The target is an ASCH domain-containing protein from Nitrososphaerota. The site is a stretch of beta strands and adjoining loops, where greasy side chains such as leucine and phenylalanine lie among several lysines. The binder is a nanobody, and residues are numbered sequentially along each chain, not by an antibody scheme. Nothing here is measured: all structures and effects on binding are computed.

Target sequence: MLKCLSLRQPYAELVVDGRKIIETRRWNTNFRGKFLIHASKAIDKQSATLLNIDCSKLTKGAVMGLAFLYDVKKYTSKEDFLADKDKHFSINFSAPKYGFLLKGAKKLNKPIPMLGQLGFFDVYHPTFIYC

Starting nanobody: QVQLVESGGGLVRTGGSLRLSCAASGSPEDYFAHKWYRQAPGLQREWIATIFMSGGTSYASSVEGRFTGSRENEETVYLYLNNLEPEDTAVYYCEVETFFNDESYWGQGTQVTVSS

Here is the predicted structure of the unmutated complex.
Amino acid sequence: MLKCLSLRQPYAELVVDGRKIIETRRWNTNFRGKFLIHASKAIDKQSATLLNIDCSKLTKGAVMGLAFLYDVKKYTSKEDFLADKDKHFSINFSAPKYGFLLKGAKKLNKPIPMLGQLGFFDVYHPTFIYC
Amino acid sequence: QVQLVESGGGLVRTGGSLRLSCAASGSPEDYFAHKWYRQAPGLQREWIATIFMSGGTSYASSVEGRFTGSRENEETVYLYLNNLEPEDTAVYYCEVETFFNDESYWGQGTQVTVSS
């Protein structure tokens, strides 16, 4: 059983490529460790345009990789938040904001189709078909 | 499937240094990380370092600043043991962690002995 977190594209792609090393959320977590990156069906088109990313080729509705959550940072100001812009790729700040600090990202060879859920959700090993 | 061989252990004086290596053969496309553990006589095996496939690292507080992990390639990692103390005496083990935690592969261990 592994924890999974769902992200909109292009952010899921940025995480599994190792470019986005901070995932931002409005909630905190005590979870630490390896977790699955799920690309939701939703696309953040404004962010894709600003980052010059072609979302037509991006995985949607599937588990596409893994990362390791090693710490959580609380952002207390817009200045704090924007100082990490090159790590989280976010364009907007609204309190409260937490940064999930990531390392060890790796993309799966073949995405695993799956519906996402809110927050960290559990994915059981028998639901994965490796080909 | 995965075969691991640790090496580089030995006898060293307090303050000395060693380089351990772990070579894991098999299917590196399934690897998530190489992990180092140690087991002193009469104690439980303790995690000390993780070396991710990306080359990033994490350390237990007991060894941070003294031990350094590095990756040569998809199969081979090193653990540099610096400023060794007698309390570092243990058998050192390497593990390869796979993506889905469906298997865990271990080596036979390499003995490190630190004398006064």
């Amino acid at each position: 059983m592994l924890k999974c977190l769902s992200l909109r594209q292009p952010y899921a792609e940025l995480v599994v490529d190792g470019r986005k090393i901070i995932e931002t959320r409005r909630w905190n977590t005590n979870f630490r460790g390896k977790f699955l990156i799920h690309a939701s069906k939703a696309i953040d088109k404004q962010s894709a345009t600003l980052l010059n990313i072609d979302c037509s080729k991006l995985t949607k509705g599937a588990v596409m990789g893994l990362a390791f959550l090693y710490d959580v940072k609380k952002y207390t100001s817009k200045e704090d938040f924007l100082a990490d812009k090159d790590k989280h790729f976010s364009i907007n700040f609204s309190a409260p904001k937490y940064g999930f600090l990531l390392k060890g990202a790796k993309k799966l060879n073949k995405p695993i189709p799956m519906l996402g859920q809110l927050g960290f959700f559990d994915v059981y090993h028998p639901t994965f078909i490796y080909c | 499937q995965v075969q691991l061989v640790e090496s580089g252990g030995g006898l060293v004086r307090t303050g000395g240094s060693l380089r351990l290596s772990c070579a894991a053969s098999g299917s590196p496309e399934d690897y998530f990380a190489h992990k180092w553990y140690r087991q002193a006589p009469g104690l439980q095996r303790e995690w000390i370092a993780t070396i991710f496939m990306s080359g990033g690292t994490s350390y237990a507080s007991s060894v941070e600043g003294r031990f350094t992990g590095s990756r040569e390639n998809e199969e081979t990692v090193y653990l540099y043991l610096n400023n060794l103390e007698p309390e570092d005496t243990a058998v050192y083990y390497c593990e390869v962690e796979t993506f889905f935690n469906d298997e865990s592969y271990w080596g036979q261990g390499t003995q490190v002995t630190v004398s006064s």

At the start, the binder's F32 in CDR1 and F52 in CDR2 both lie against the target's F68. CDR3 gathers around the target's K34, with a salt bridge from E97 and hydrogen bonds from T98, F99 and N101. Each step mutates the running best and is compared with it.

If F32L is made, binding to the target is likely to be much poorer. The binder's F32 rests against the target's K34 and F68, and with leucine there the nanobody can no longer be placed reliably. Leucine is just as greasy, so the flat ring may be what matters.

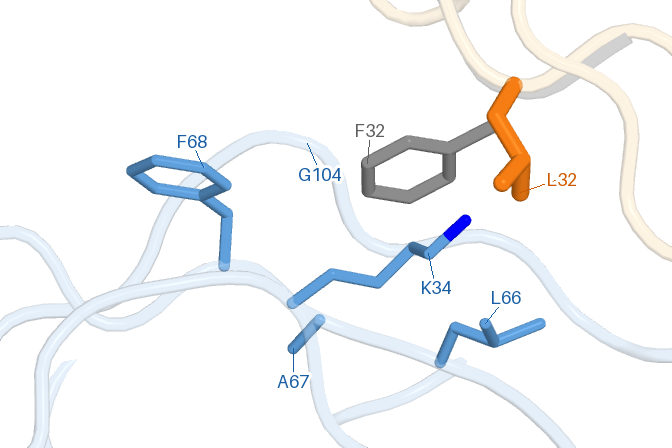
F32L overlaid on the earlier pose near the target's K34, L66 and F68, with the old side chain gray, the new one orange and target residues blue. Each close-up shows one of several predicted models, with close polar atoms joined by dashes; some don't hold up in repeat predictions, and the text doesn't count them.

In this binder, S58H in CDR2 is predicted to boost binding. Serine hydrogen-bonds to the target's K103, whereas histidine leans on the target's F68. Elsewhere, the binder's E97 gains packing against the target's K34, and its F100 against I112. Ring-to-ring contact seems worth more than an exposed hydrogen bond that water can replace. S58H joins the running best.

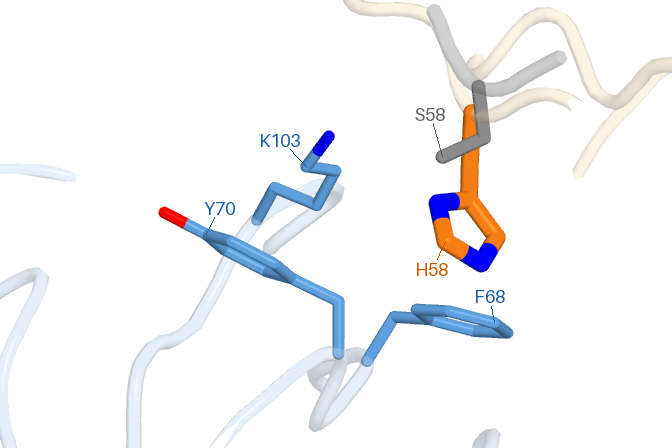
S58H with the target's F68, Y70 and K103.

Against the running best, F100W in CDR3 likely wins on binding. Phenylalanine at this point touches the target's L36, L108 and I112. Tryptophan keeps L36 and I112, leaves L108, and reaches L2, V123, H125 and P126, so its larger ring system probably covers this hydrophobic patch more fully. The binder's E29 also gains a backbone hydrogen bond to the target's K106, though E97 loses its new packing. F100W is carried forward.

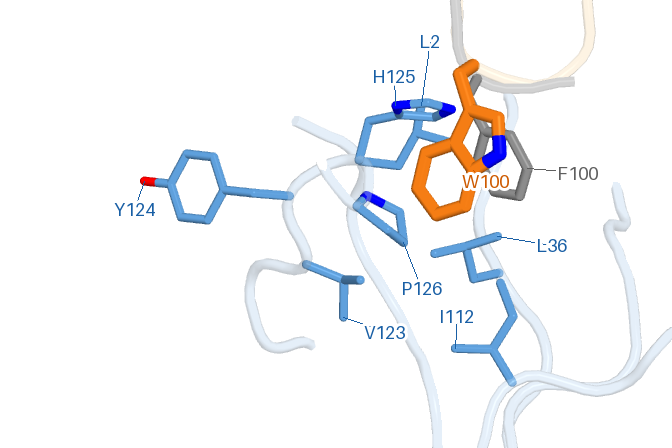
F100W among the target's L2, L36, I112, V123, H125 and P126.

If F32E is made, binding is expected to be far weaker. The binder's F32 now contacts the target's K34, L66 and F68, and the glutamate variant has no dependable docking position. A nearby lysine might seem to invite an acid, but this spot appears to need nonpolar surface, and burying a charge is costly.

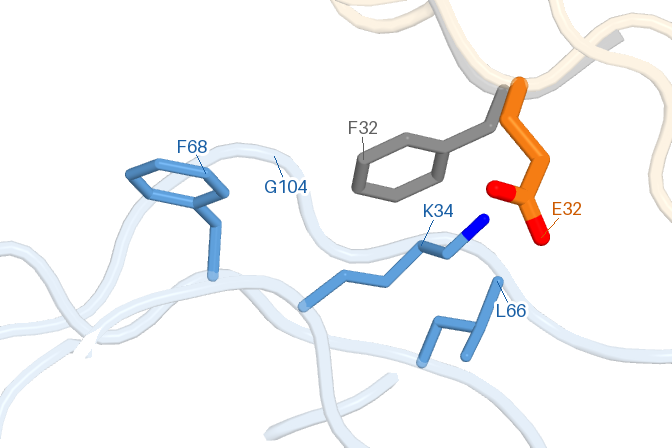
F32E overlaid on the earlier pose near the target's K34, L66 and F68.

W100L sharply reduces predicted binding. Leucine gives up the whole patch that tryptophan covers and touches the target's L108 and F128 instead, while the binder's F99 loses contact with the target's L36. Hydrophobicity without tryptophan's breadth is apparently not enough.

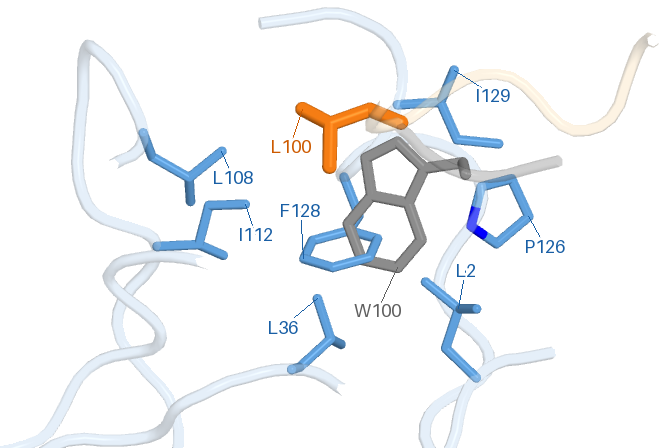
W100L with the target's L2, L36, L108, I112, P126 and F128.

Against the running best, F32Y likely loses on binding by a wide margin. It only adds a hydroxyl to the ring that meets the target's K34, L66 and F68, yet the modelled complex becomes uncertain. The ring's tip may have neither room nor a partner for a polar group.

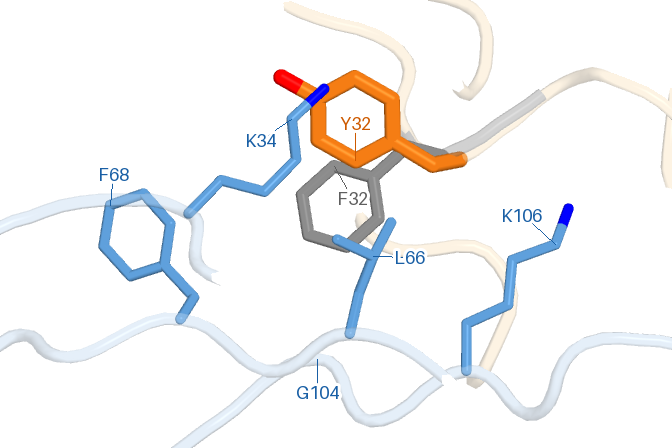
F32Y overlaid on the earlier pose near the target's K34, L66 and F68.

If Y31F+F52Y is made, binding is likely to be much worse. Position 31 in CDR1 keeps its backbone hydrogen bond to the target's K106, and position 52 still lies against the target's F68, K103 and G104. The binder's H58 loses touch with F68, but this step alone cannot say which mutation is responsible.

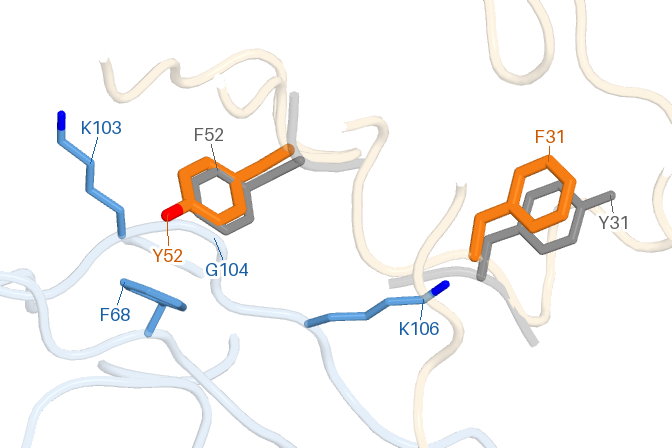
Y31F+F52Y with the target's F68, K103, G104 and K106.

On its own, F52Y is predicted to reduce binding greatly, so it is enough to account for the previous result. Tyrosine meets the same target residues as phenylalanine, F68, K103 and G104, and the contacts do not explain the drop. A partly buried hydroxyl is one possibility.

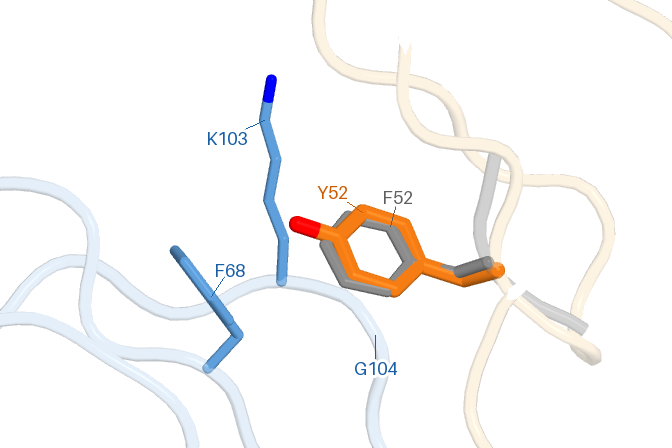
F52Y beside the target's F68, K103 and G104.

Set against the running best, F52V likely loses heavily on binding. Phenylalanine spans the target's F68, K103 and G104, while short, branched valine leaves the nanobody without a credible placement. Together with the tyrosine result, this suggests a close fit to phenylalanine's size and shape.

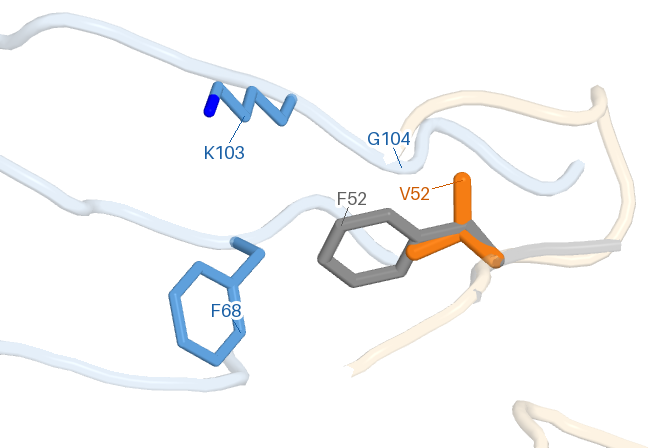
F52V overlaid on the earlier pose near the target's F68, K103 and G104.

With H58Y+F99L, binding is likely to be better. The binder's H58 by now contacts the target's F68 and Y70, and tyrosine keeps both, perhaps with a more generous aromatic face. In CDR3, leucine preserves the backbone hydrogen bond to the target's K34 and the contact with L66, trading L36, G65 and L108 for K106. Neither mutation is tested alone, so they share the credit, and both enter the running best.

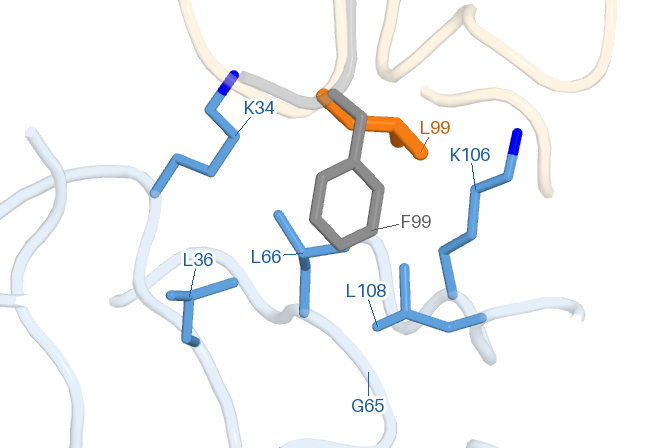
F99L with the target's K34, L36, G65, L66, K106 and L108.

In this updated binder, F32Y is predicted to cut binding severely. Phenylalanine still sits against the target's K34, L66 and F68, and tyrosine again leaves the docking unresolved. The changes in CDR2 and CDR3 do not seem to make the hydroxyl any more welcome.

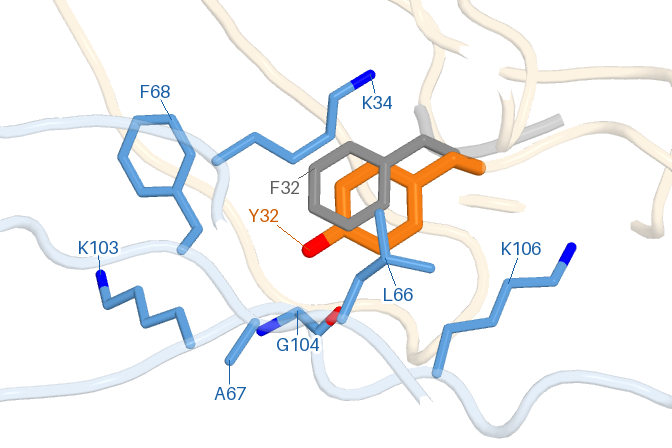
F32Y overlaid on the earlier pose near the target's K34, L66, F68 and K106.

Against the running best, W100G+N101S likely loses on binding. Glycine forfeits all of tryptophan's packing and makes a backbone hydrogen bond to the target's K34. Serine drops asparagine's bond to K34, bonds to the backbone of the target's M1 and touches M1 and L2, while the binder's E103 reaches the target's Y130. These new contacts may partly offset the losses, but the two mutations cannot be judged separately.

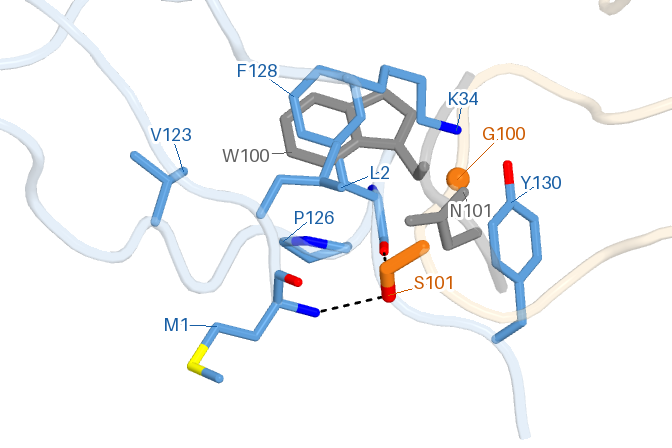
W100G+N101S with the target's M1, L2, K34, V123, P126 and Y130.

If T57Y is made in CDR2, binding is expected to be far poorer. Threonine's backbone hydrogen-bonds to the target's K103, whereas tyrosine makes no lasting contact. The binder's Y58 slides from the target's F68 and Y70 to K103, and its S54 finds the backbone of the target's A105. The bulky side chain seems to shift the loop, showing how a mutation can break a bond made only by the backbone.

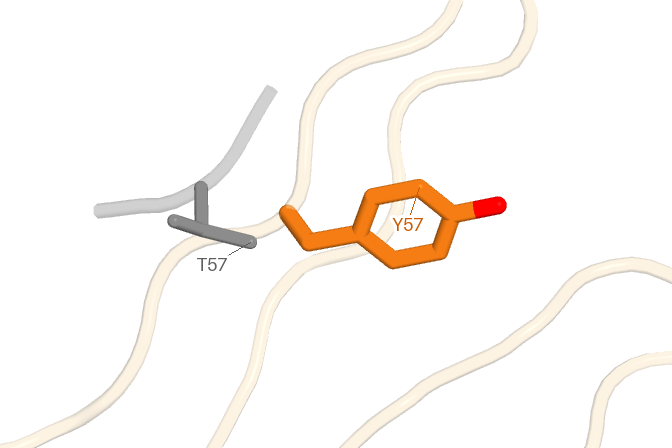
T57Y, with no target residue close enough to be drawn.

Y58W strongly reduces predicted binding. Tyrosine nestles against the target's F68 and Y70, but with tryptophan no trustworthy binding arrangement emerges. Since histidine and tyrosine are both accommodated, the site probably has room for a single ring and not a fused pair.

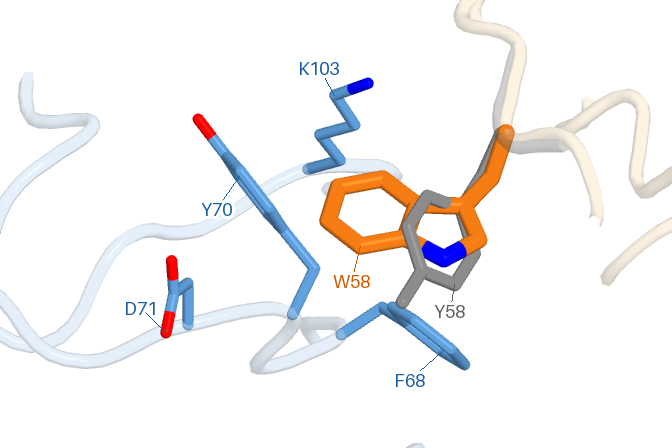
Y58W overlaid on the earlier pose near the target's F68, Y70 and K103.

Compared with the running best, F32L likely loses badly on binding. As in the starting nanobody, leucine leaves the complex poorly defined, here replacing a ring that contacts the target's K34, L66 and F68. The preference for phenylalanine appears to belong to this spot, whatever has changed around it.

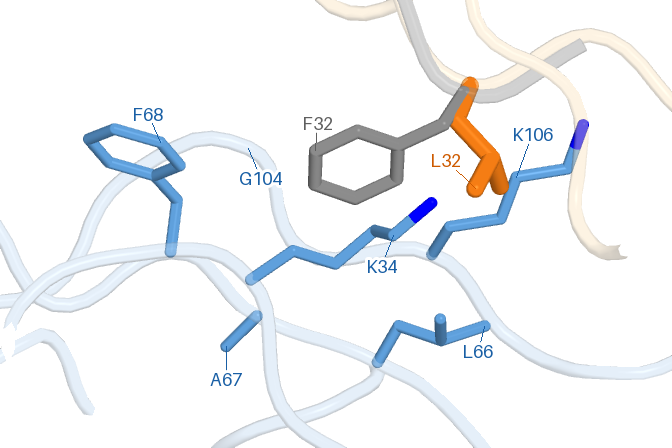
F32L overlaid on the earlier pose near the target's K34, L66, F68 and K106.

If N101Y is made in CDR3, binding is likely to be poorer. Asparagine hydrogen-bonds to the target's K34, and tyrosine exchanges that for contact with the target's F128. The new aromatic pairing apparently does not repay the lost bond.

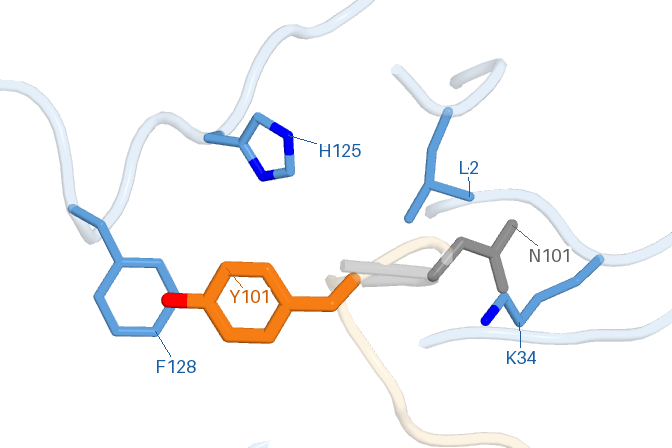
N101Y with the target's L2, K34, H125 and F128.

In this binder, N101W is predicted to reduce binding. Tryptophan also abandons the target's K34, settling against M1 and F128, and the neighboring binder residue W100 loses contact with the target's V123. Every replacement tried at 101 gives up the K34 bond, which suggests that bond is worth keeping.

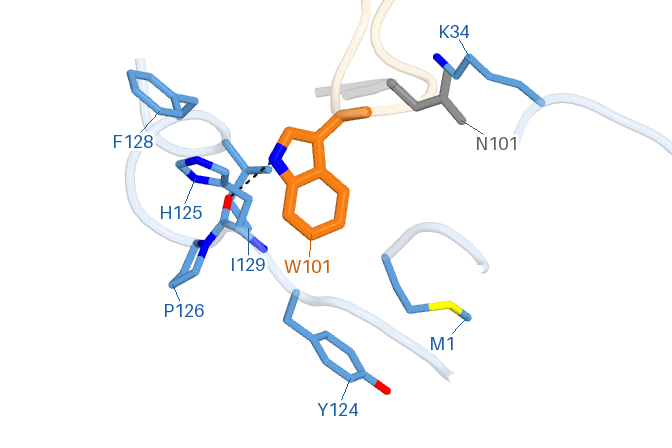
N101W with the target's M1, K34, H125, P126 and F128.

The best design overall carries S58Y+F99L+F100W relative to the start. It is predicted to bind far better than the starting nanobody, and its interface is modelled with confidence.

Final nanobody: QVQLVESGGGLVRTGGSLRLSCAASGSPEDYFAHKWYRQAPGLQREWIATIFMSGGTYYASSVEGRFTGSRENEETVYLYLNNLEPEDTAVYYCEVETLWNDESYWGQGTQVTVSS

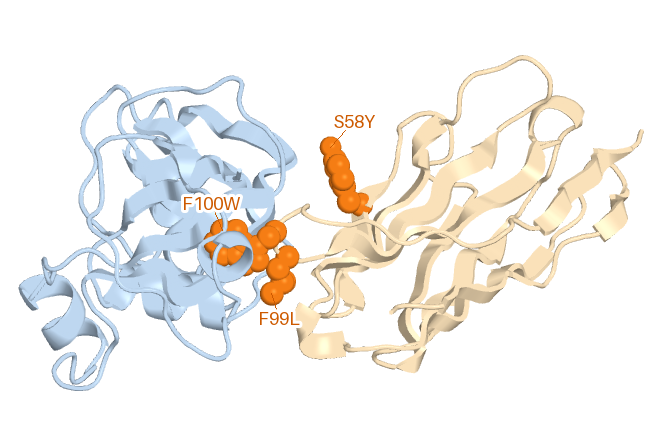
The whole final complex, with the target pale blue, the binder pale orange and the side chains that differ from the start as orange spheres.

For this target, the predictions favor well-fitted rings on two hydrophobic patches. Around the target's F68, they favor phenylalanine at binder positions 32 and 52 and a single ring at 58, with tyrosine in the best design. On the patch formed by the target's L2, L36, I112 and V123 through P126, they favor tryptophan at 100. Leucine serves at 99, though it is only tested alongside Y58.

The favored design also keeps its polar anchors: the binder's E97, N101 and backbone at 98 and 99 hold the target's K34, the backbone at 29 and 31 holds K106, and the backbone of T57 holds K103. The predictions argue against a hydroxyl or a smaller side chain at 32 or 52, an acid at 32, shrinking 100, and bulk in the form of tyrosine at 57, tryptophan at 58 or either at 101.